Q: The target is the ImmA/IrrE family metallo-endopeptidase from Corynebacterium argentoratense.

Target sequence: MVPRMKRVGVMTTISSPELEAAAQDLGVRIISHTGGRRGYYDEKTRTISLRTDLEGRYYRCTLAHELGHAIFGHDRCNDAHYERKADEWAAGILISASAYQFEETVHGPNRSIIAYNLDVTEHMLSVWLDIVQRKGLLPVV

Starting nanobody: QVQLVESGGGLVQAEGSLRLSCLVSGDVFSTASLGWYRQAPGKQREFVARINDEGSTNYADSVRGRFTISKDNSKKTLYLQMGSLQPEDTAVYYCRLIEQLRYWGQGTQVTVSS

This is the structural model for those sequences.
Amino acid sequence: MVPRMKRVGVMTTISSPELEAAAQDLGVRIISHTGGRRGYYDEKTRTISLRTDLEGRYYRCTLAHELGHAIFGHDRCNDAHYERKADEWAAGILISASAYQFEETVHGPNRSIIAYNLDVTEHMLSVWLDIVQRKGLLPVV
Amino acid sequence: QVQLVESGGGLVQAEGSLRLSCLVSGDVFSTASLGWYRQAPGKQREFVARINDEGSTNYADSVRGRFTISKDNSKKTLYLQMGSLQPEDTAVYYCRLIEQLRYWGQGTQVTVSS
Repeated sequence: MVPRMKRVGVMTTISSPELEAAAQDLGVRIISHTGGRRGYYDEKTRTISLRTDLEGRYYRCTLAHELGHAIFGHDRCNDAHYERKADEWAAGILISASAYQFEETVHGPNRSIIAYNLDVTEHMLSVWLDIVQRKGLLPVV
Repeated sequence: QVQLVESGGGLVQAEGSLRLSCLVSGDVFSTASLGWYRQAPGKQREFVARINDEGSTNYADSVRGRFTISKDNSKKTLYLQMGSLQPEDTAVYYCRLIEQLRYWGQGTQVTVSS
């Protein structure tokens, strides 16, 4: 039996290769490092560094988060406002409201399953859900 | 949809000056991160300058000290003041709402002659 799925989320979400291309288009270099934090962004050099062990959704979410810092020109580390803004921007480009609604309809409000199927971390899904709840709005088709 | 319309390009002699303008439609101008990019023939698109929503600026090393990015919120217009132009600055220049990763404007041609 073929699942009844709308192809809504595929057209609106951004892939890791697309994020890498966006960084290049914005003049942002991507390099790697071992150990320590998953990622960081240096505004002076316009460089994102990602930890070498990141795979799948962790790579995707970390890259999107650091690209958020680059988009907004964040020039200070350990700034809670900058971290939240980067997270919220990343959540908005990684998660489609229609794709979330489809997954919730099929699987219920199971964050682990939904995050996996949306190819994001549970943290990133939580960021997205907090945005939706603060605005008092669930996605409508 | 936000639209961006670049203007102000043209032919200019080396060491000359030119000011590019970018009119941004919509209500997002004052809170947006905005930038200028350029693409020379046969080359990849490259970053030129960015101004964020707090007014902080950043420039590519190749233009630092010669170009100035600015914006006028009342006119919803982004500017690039280009000075000390060199033939290497010849390119199509694009303004951009950087937060929207997939949108590019049509660009304006700048040609710097020797």

A: All structures and binding outcomes here are predictions, with no measured affinities behind them.

Q: With each chain numbered sequentially, what does p.Arg50Tyr do in the nanobody's CDR2?

A: It ranks far worse than the start, our baseline. Arg50 forms a salt bridge with target Glu43, despite the like charge of target Arg46 nearby. Tyrosine cannot replace that charge pairing, which may be why no reliable pose emerges.

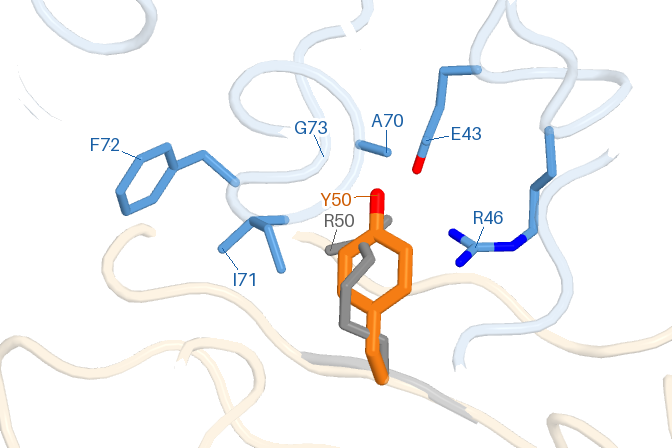
The p.Arg50Tyr variant laid onto the baseline pose near target Glu43 and Arg46, with the old side chain gray, the new one orange and target residues blue. These views use one predicted model apiece and draw its polar contacts as dashes; the discussion ignores those that don't recur across predictions.

Q: And p.Arg50Ile/p.Asp53Ser?

A: This also ranks far worse, with an uncertain pose. It removes both the Glu43 salt bridge and the one from CDR2's Asp53 to target Lys85. Either loss could be responsible.

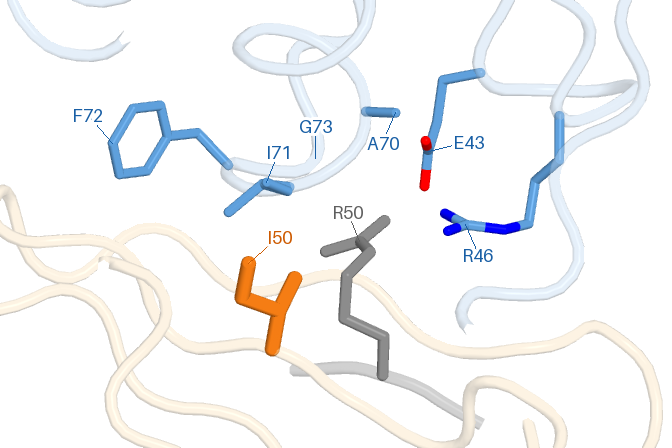
The p.Arg50Ile mutation near target Glu43 and Arg46.

Q: What about p.Glu54Asp/p.Asn58Arg, also in CDR2?

A: The pair ranks worse. Glu54 only grazes target Tyr82, while Asn58 hydrogen-bonds to target Glu43, including its backbone. A long arginine may not preserve that geometry, but without a dependable pose the cause stays open.

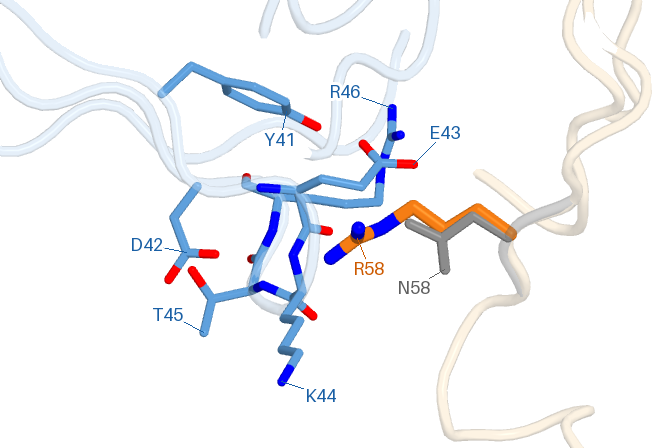
The p.Asn58Arg mutation laid onto the baseline pose near target Glu43 and Arg46.

Q: In CDR3, how does p.Leu101Tyr/p.Arg102Lys fare?

A: Far worse, and its placement is unresolved. Leu101 nestles against target Ala22 and Trp89, where tyrosine may be too bulky. Arg102 pairs with target Glu18 and hydrogen-bonds to the target's Thr13 backbone; lysine keeps the charge but offers less hydrogen-bonding versatility.

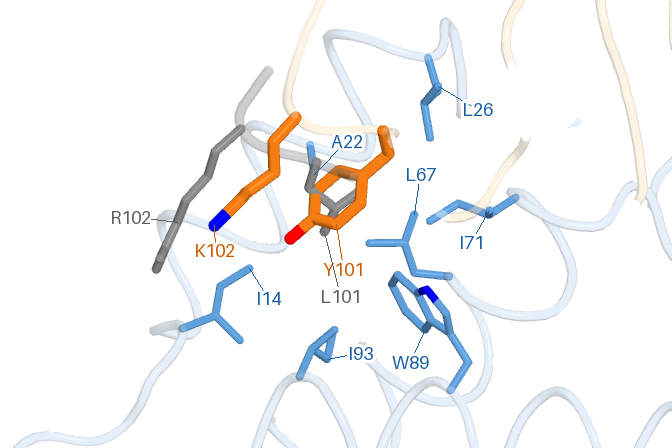
The p.Leu101Tyr/p.Arg102Lys mutations near target Ala22, Leu67 and Trp89.

Q: What happens with p.Ser33Phe/p.Leu101Phe/p.Arg102Gln?

A: The variant ranks far worse, with no trustworthy pose. Ser33 in CDR1 lies against target Ile71 and hydrogen-bonds to its backbone, which a phenylalanine side chain cannot do. Position 101 also gains a ring and 102 loses its charge, so the blame cannot be divided.

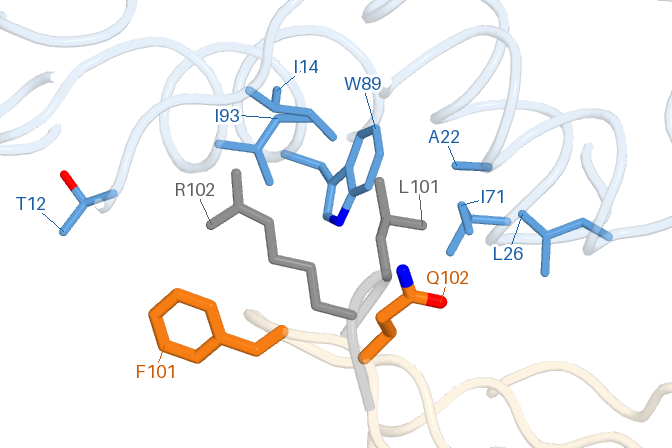
The p.Leu101Phe/p.Arg102Gln mutations laid onto the baseline pose near target Ile14, Ala22 and Trp89.

Q: How about p.Glu99Gln/p.Gln100Met in CDR3?

A: It ranks far better and becomes the baseline. Glu99 rests on target Ile71 and Phe72, with a backbone hydrogen bond to target Trp89. Gln99 keeps the Phe72 and Trp89 contacts, while position 100 has no consistent partner before or after. Elsewhere, Ser33 gains packing on Phe72, and Glu54 on target Tyr82. A neutral amide plausibly suits this nonpolar patch better than a charge, though neither mutation is isolated.

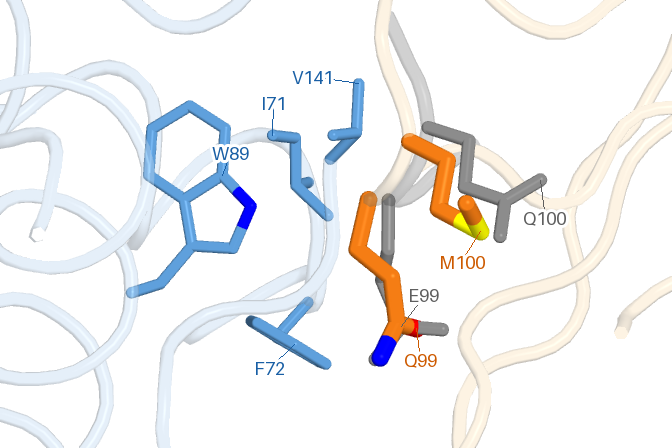
The p.Glu99Gln/p.Gln100Met mutations near target Ile71, Phe72 and Trp89.

Q: From there, what does p.Ser56Thr/p.Ile98Leu/p.Leu101Asp do?

A: This one ranks better, so all three mutations carry forward. Position 56 in CDR2 stays clear of the target. Leu98 retains isoleucine's contact with target Ile71 but not Leu26, and Asp101 gives up target Ala22 and Trp89, merely brushing Asp25. The pose shifts: Arg50 meets target Gly73, Glu54 trades target Tyr82 for packing and a hydrogen bond with His81, and Ser33 leaves target Phe72. The local losses do not explain the gain; the rearrangement might.

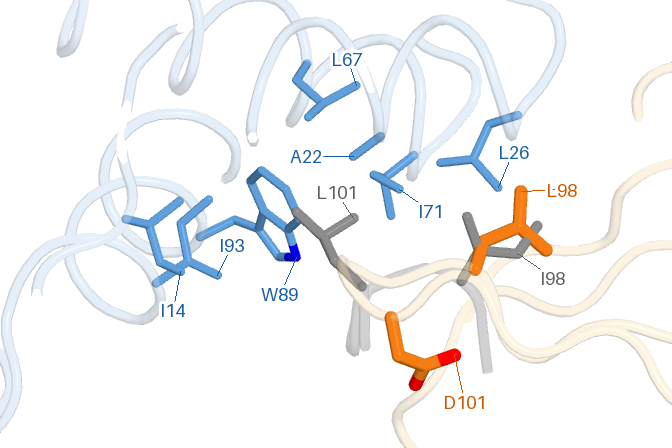
The p.Ile98Leu/p.Leu101Asp mutations near target Leu26, Ile71 and Trp89.

Q: And p.Asn58Arg/p.Arg102Gly?

A: It ranks worse. Asn58 touches target Glu43 and Gly73; Arg58 gains a salt bridge and a backbone hydrogen bond with Glu43, but presses against the positive target Arg46. Gly102 loses arginine's packing on target Ala21 and Asp25. Although Asp53 gains target Phe72, framework Tyr37 and Phe47 lose target Leu26 and Arg46, respectively. The new salt bridge apparently cannot pay for all this.

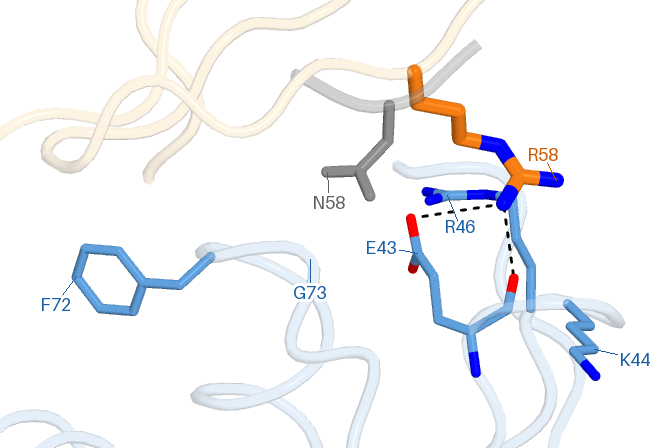
The p.Asn58Arg mutation near target Glu43 and Arg46.

Q: What about p.Asp53Leu alone?

A: The ranking is far worse, and the pose becomes unreliable. Leucine cannot keep Asp53's salt bridge to target Lys85. As a lone mutation, it suggests that the charge pairing matters more here than added hydrophobic surface.

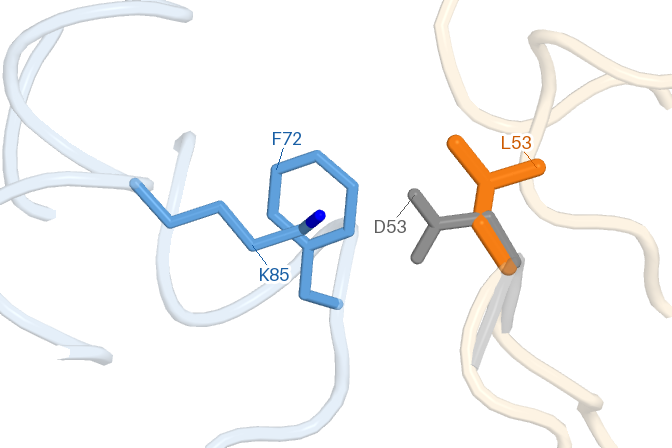
The p.Asp53Leu variant laid onto the baseline pose near target Phe72 and Lys85.

Q: How does p.Asn58Tyr/p.Arg102Phe compare?

A: It ranks far worse, without a convincing pose. Rings replace Asn58, beside target Glu43 and Gly73, and Arg102, beside target Ala21 and Asp25. Both sites include an acidic residue and may prefer the original polar side chains.

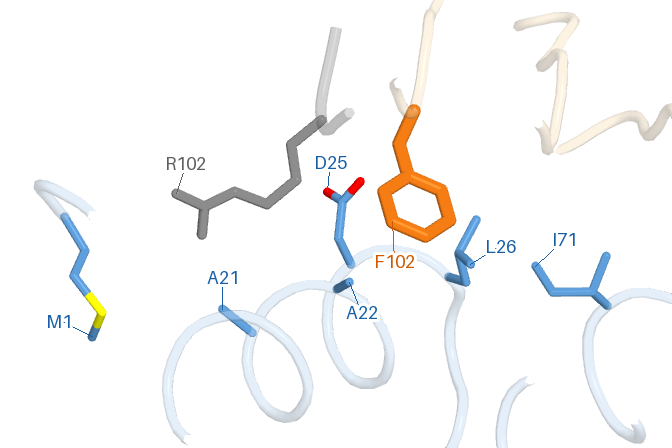
The p.Arg102Phe mutation laid onto the baseline pose near target Ala21 and Asp25.

Q: What does p.Gln99Glu/p.Met100Gln do?

A: Restoring these starting residues ranks far worse and leaves the pose in doubt. In this baseline, Gln99 only skims target Leu26 and Ile71, while Met100 packs against target Leu19, Ala22 and Ile93. The reversal puts a charge and a polar amide beside nonpolar surfaces, probably a poor match.

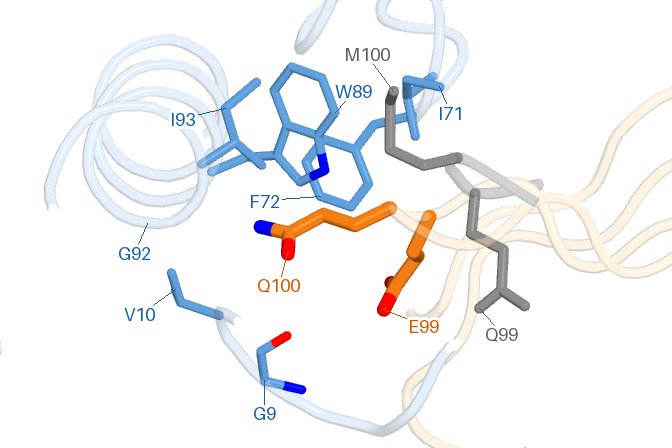
The p.Gln99Glu/p.Met100Gln mutations near target Ile71, Trp89 and Ile93.

Q: And p.Asn52Asp/p.Asn58Tyr/p.Arg102Ala?

A: Far worse is how it ranks, with no settled pose. Asn52 in CDR2 sits on target Phe72 and hydrogen-bonds to its backbone; aspartate has a similar shape but lacks the amide donor. Tyr58 adds bulk by target Glu43, and Ala102 shortens the reach toward target Asp25, so any of them could contribute.

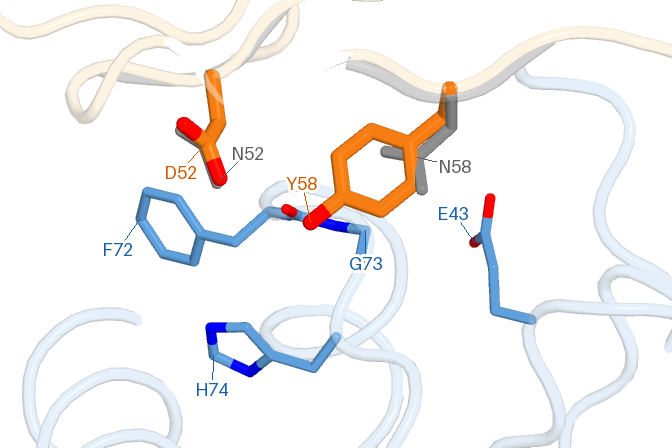
The p.Asn52Asp/p.Asn58Tyr mutations laid onto the baseline pose near target Glu43, Phe72 and Gly73.

Q: What about p.Glu54Ser/p.Gln99Glu?

A: The variant ranks far worse and cannot be placed reliably. Glu54 lies against target His81 and Lys85, hydrogen-bonding to the first and forming a salt bridge with the second. Serine lacks that reach and charge, while Glu99 again brings a charge near target Ile71.

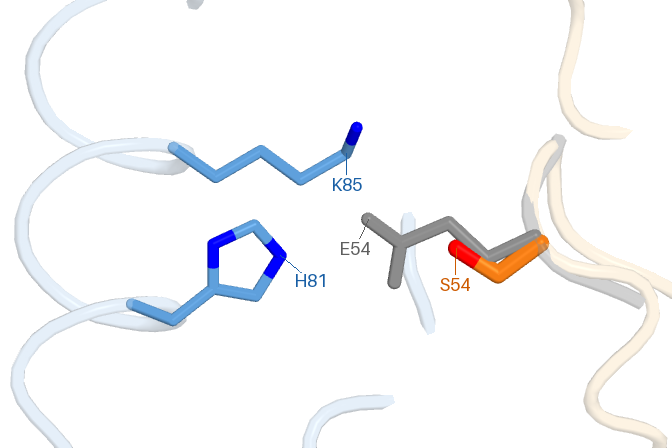
The p.Glu54Ser mutation laid onto the baseline pose near target His81 and Lys85.

Q: How does p.Arg96Pro/p.Leu98Glu fare in CDR3?

A: It ranks far worse, its pose undetermined. Proline removes Arg96's salt bridge with target Asp25 and may distort the base of the loop. Glutamate introduces a charge where Leu98 packs on hydrophobic target Ile71.

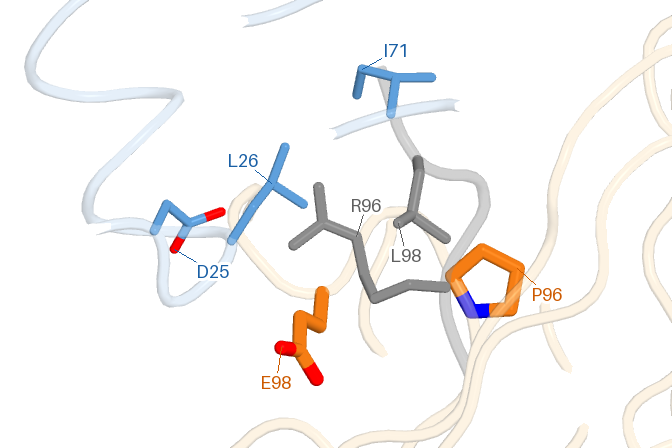
The p.Arg96Pro/p.Leu98Glu mutations laid onto the baseline pose near target Asp25, Leu26 and Ile71.

Q: And p.Glu54Ala by itself?

A: That ranks far worse too, with no dependable pose. Alanine can neither hydrogen-bond to target His81 nor pair with Lys85 through its side chain. This isolates position 54 and suggests that glutamate's long, acidic side chain helps hold the baseline in place.

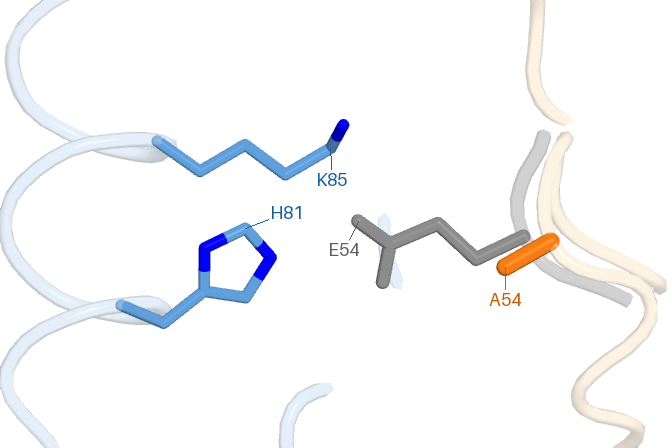
The p.Glu54Ala variant laid onto the baseline pose near target His81 and Lys85.

Q: What does p.Asp101Leu do?

A: It ranks better and becomes the baseline. Asp101 hardly touches target Asp25, whereas leucine packs against target Ala22, Leu67 and Trp89, a hydrophobic patch that seems to suit it. The pose shifts again: Ser33 regains target Phe72, Leu98 reaches target Leu26, and Arg96 hydrogen-bonds to the Asp25 backbone. Packing is lost between Arg50 and target Gly73, Glu54 and target His81, and Met100 and target Leu19. The earlier triple mutation therefore probably gained despite Asp101.

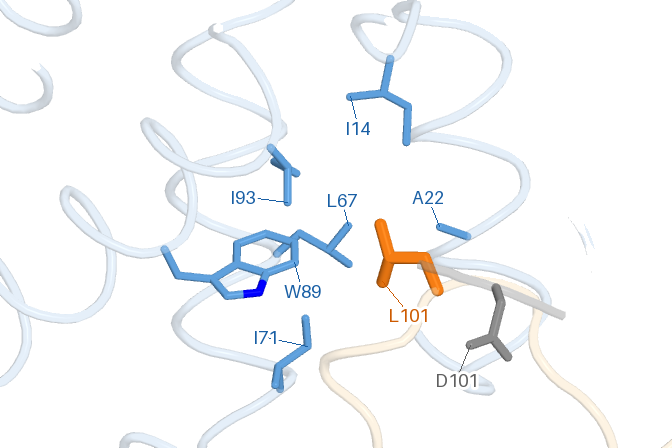
The p.Asp101Leu mutation near target Ala22, Leu67 and Trp89.

Q: Which design is best overall?

A: The one carrying p.Ser56Thr/p.Ile98Leu/p.Glu99Gln/p.Gln100Met. It ranks far better than the start, and its interface is predicted with confidence.

Final nanobody: QVQLVESGGGLVQAEGSLRLSCLVSGDVFSTASLGWYRQAPGKQREFVARINDEGTTNYADSVRGRFTISKDNSKKTLYLQMGSLQPEDTAVYYCRLLQMLRYWGQGTQVTVSS

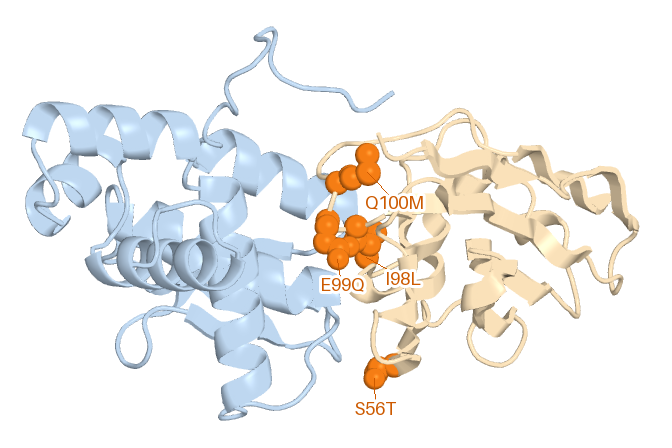
The final complex, with the target pale blue, the nanobody pale orange and side chains that differ from the start as orange spheres.

Q: What does this target want from a binder?

A: The predictions favor uncharged CDR3 side chains against the target's helical, nonpolar surface: Leu98 on Leu26 and Ile71, Gln99 on Ile71, Phe72 and Trp89, and Leu101 on Ala22, Leu67 and Trp89. Met100 is favored together with Gln99, though it has no steady contact in the final pose.

Around that patch, they favor complementary polar groups: Arg50 and Asn58 for target Glu43, Asp53 for target Lys85, and Glu54 for target His81. Ser33 and Asn52 hydrogen-bond to the backbone of target Ile71 and Phe72. Arg96, Arg102 and framework Trp104 meet target Asp25, while framework Tyr37 and Phe47 cover target Leu26 and Arg46.

The clearest things to avoid, from single mutations, are tyrosine at binder position 50, leucine at 53, alanine at 54 and aspartate at 101. Rings at 33, 58, 101 or 102, arginine at 58, and glutamate at 98 or 99 also look unfavorable, although that evidence comes only from combined mutations.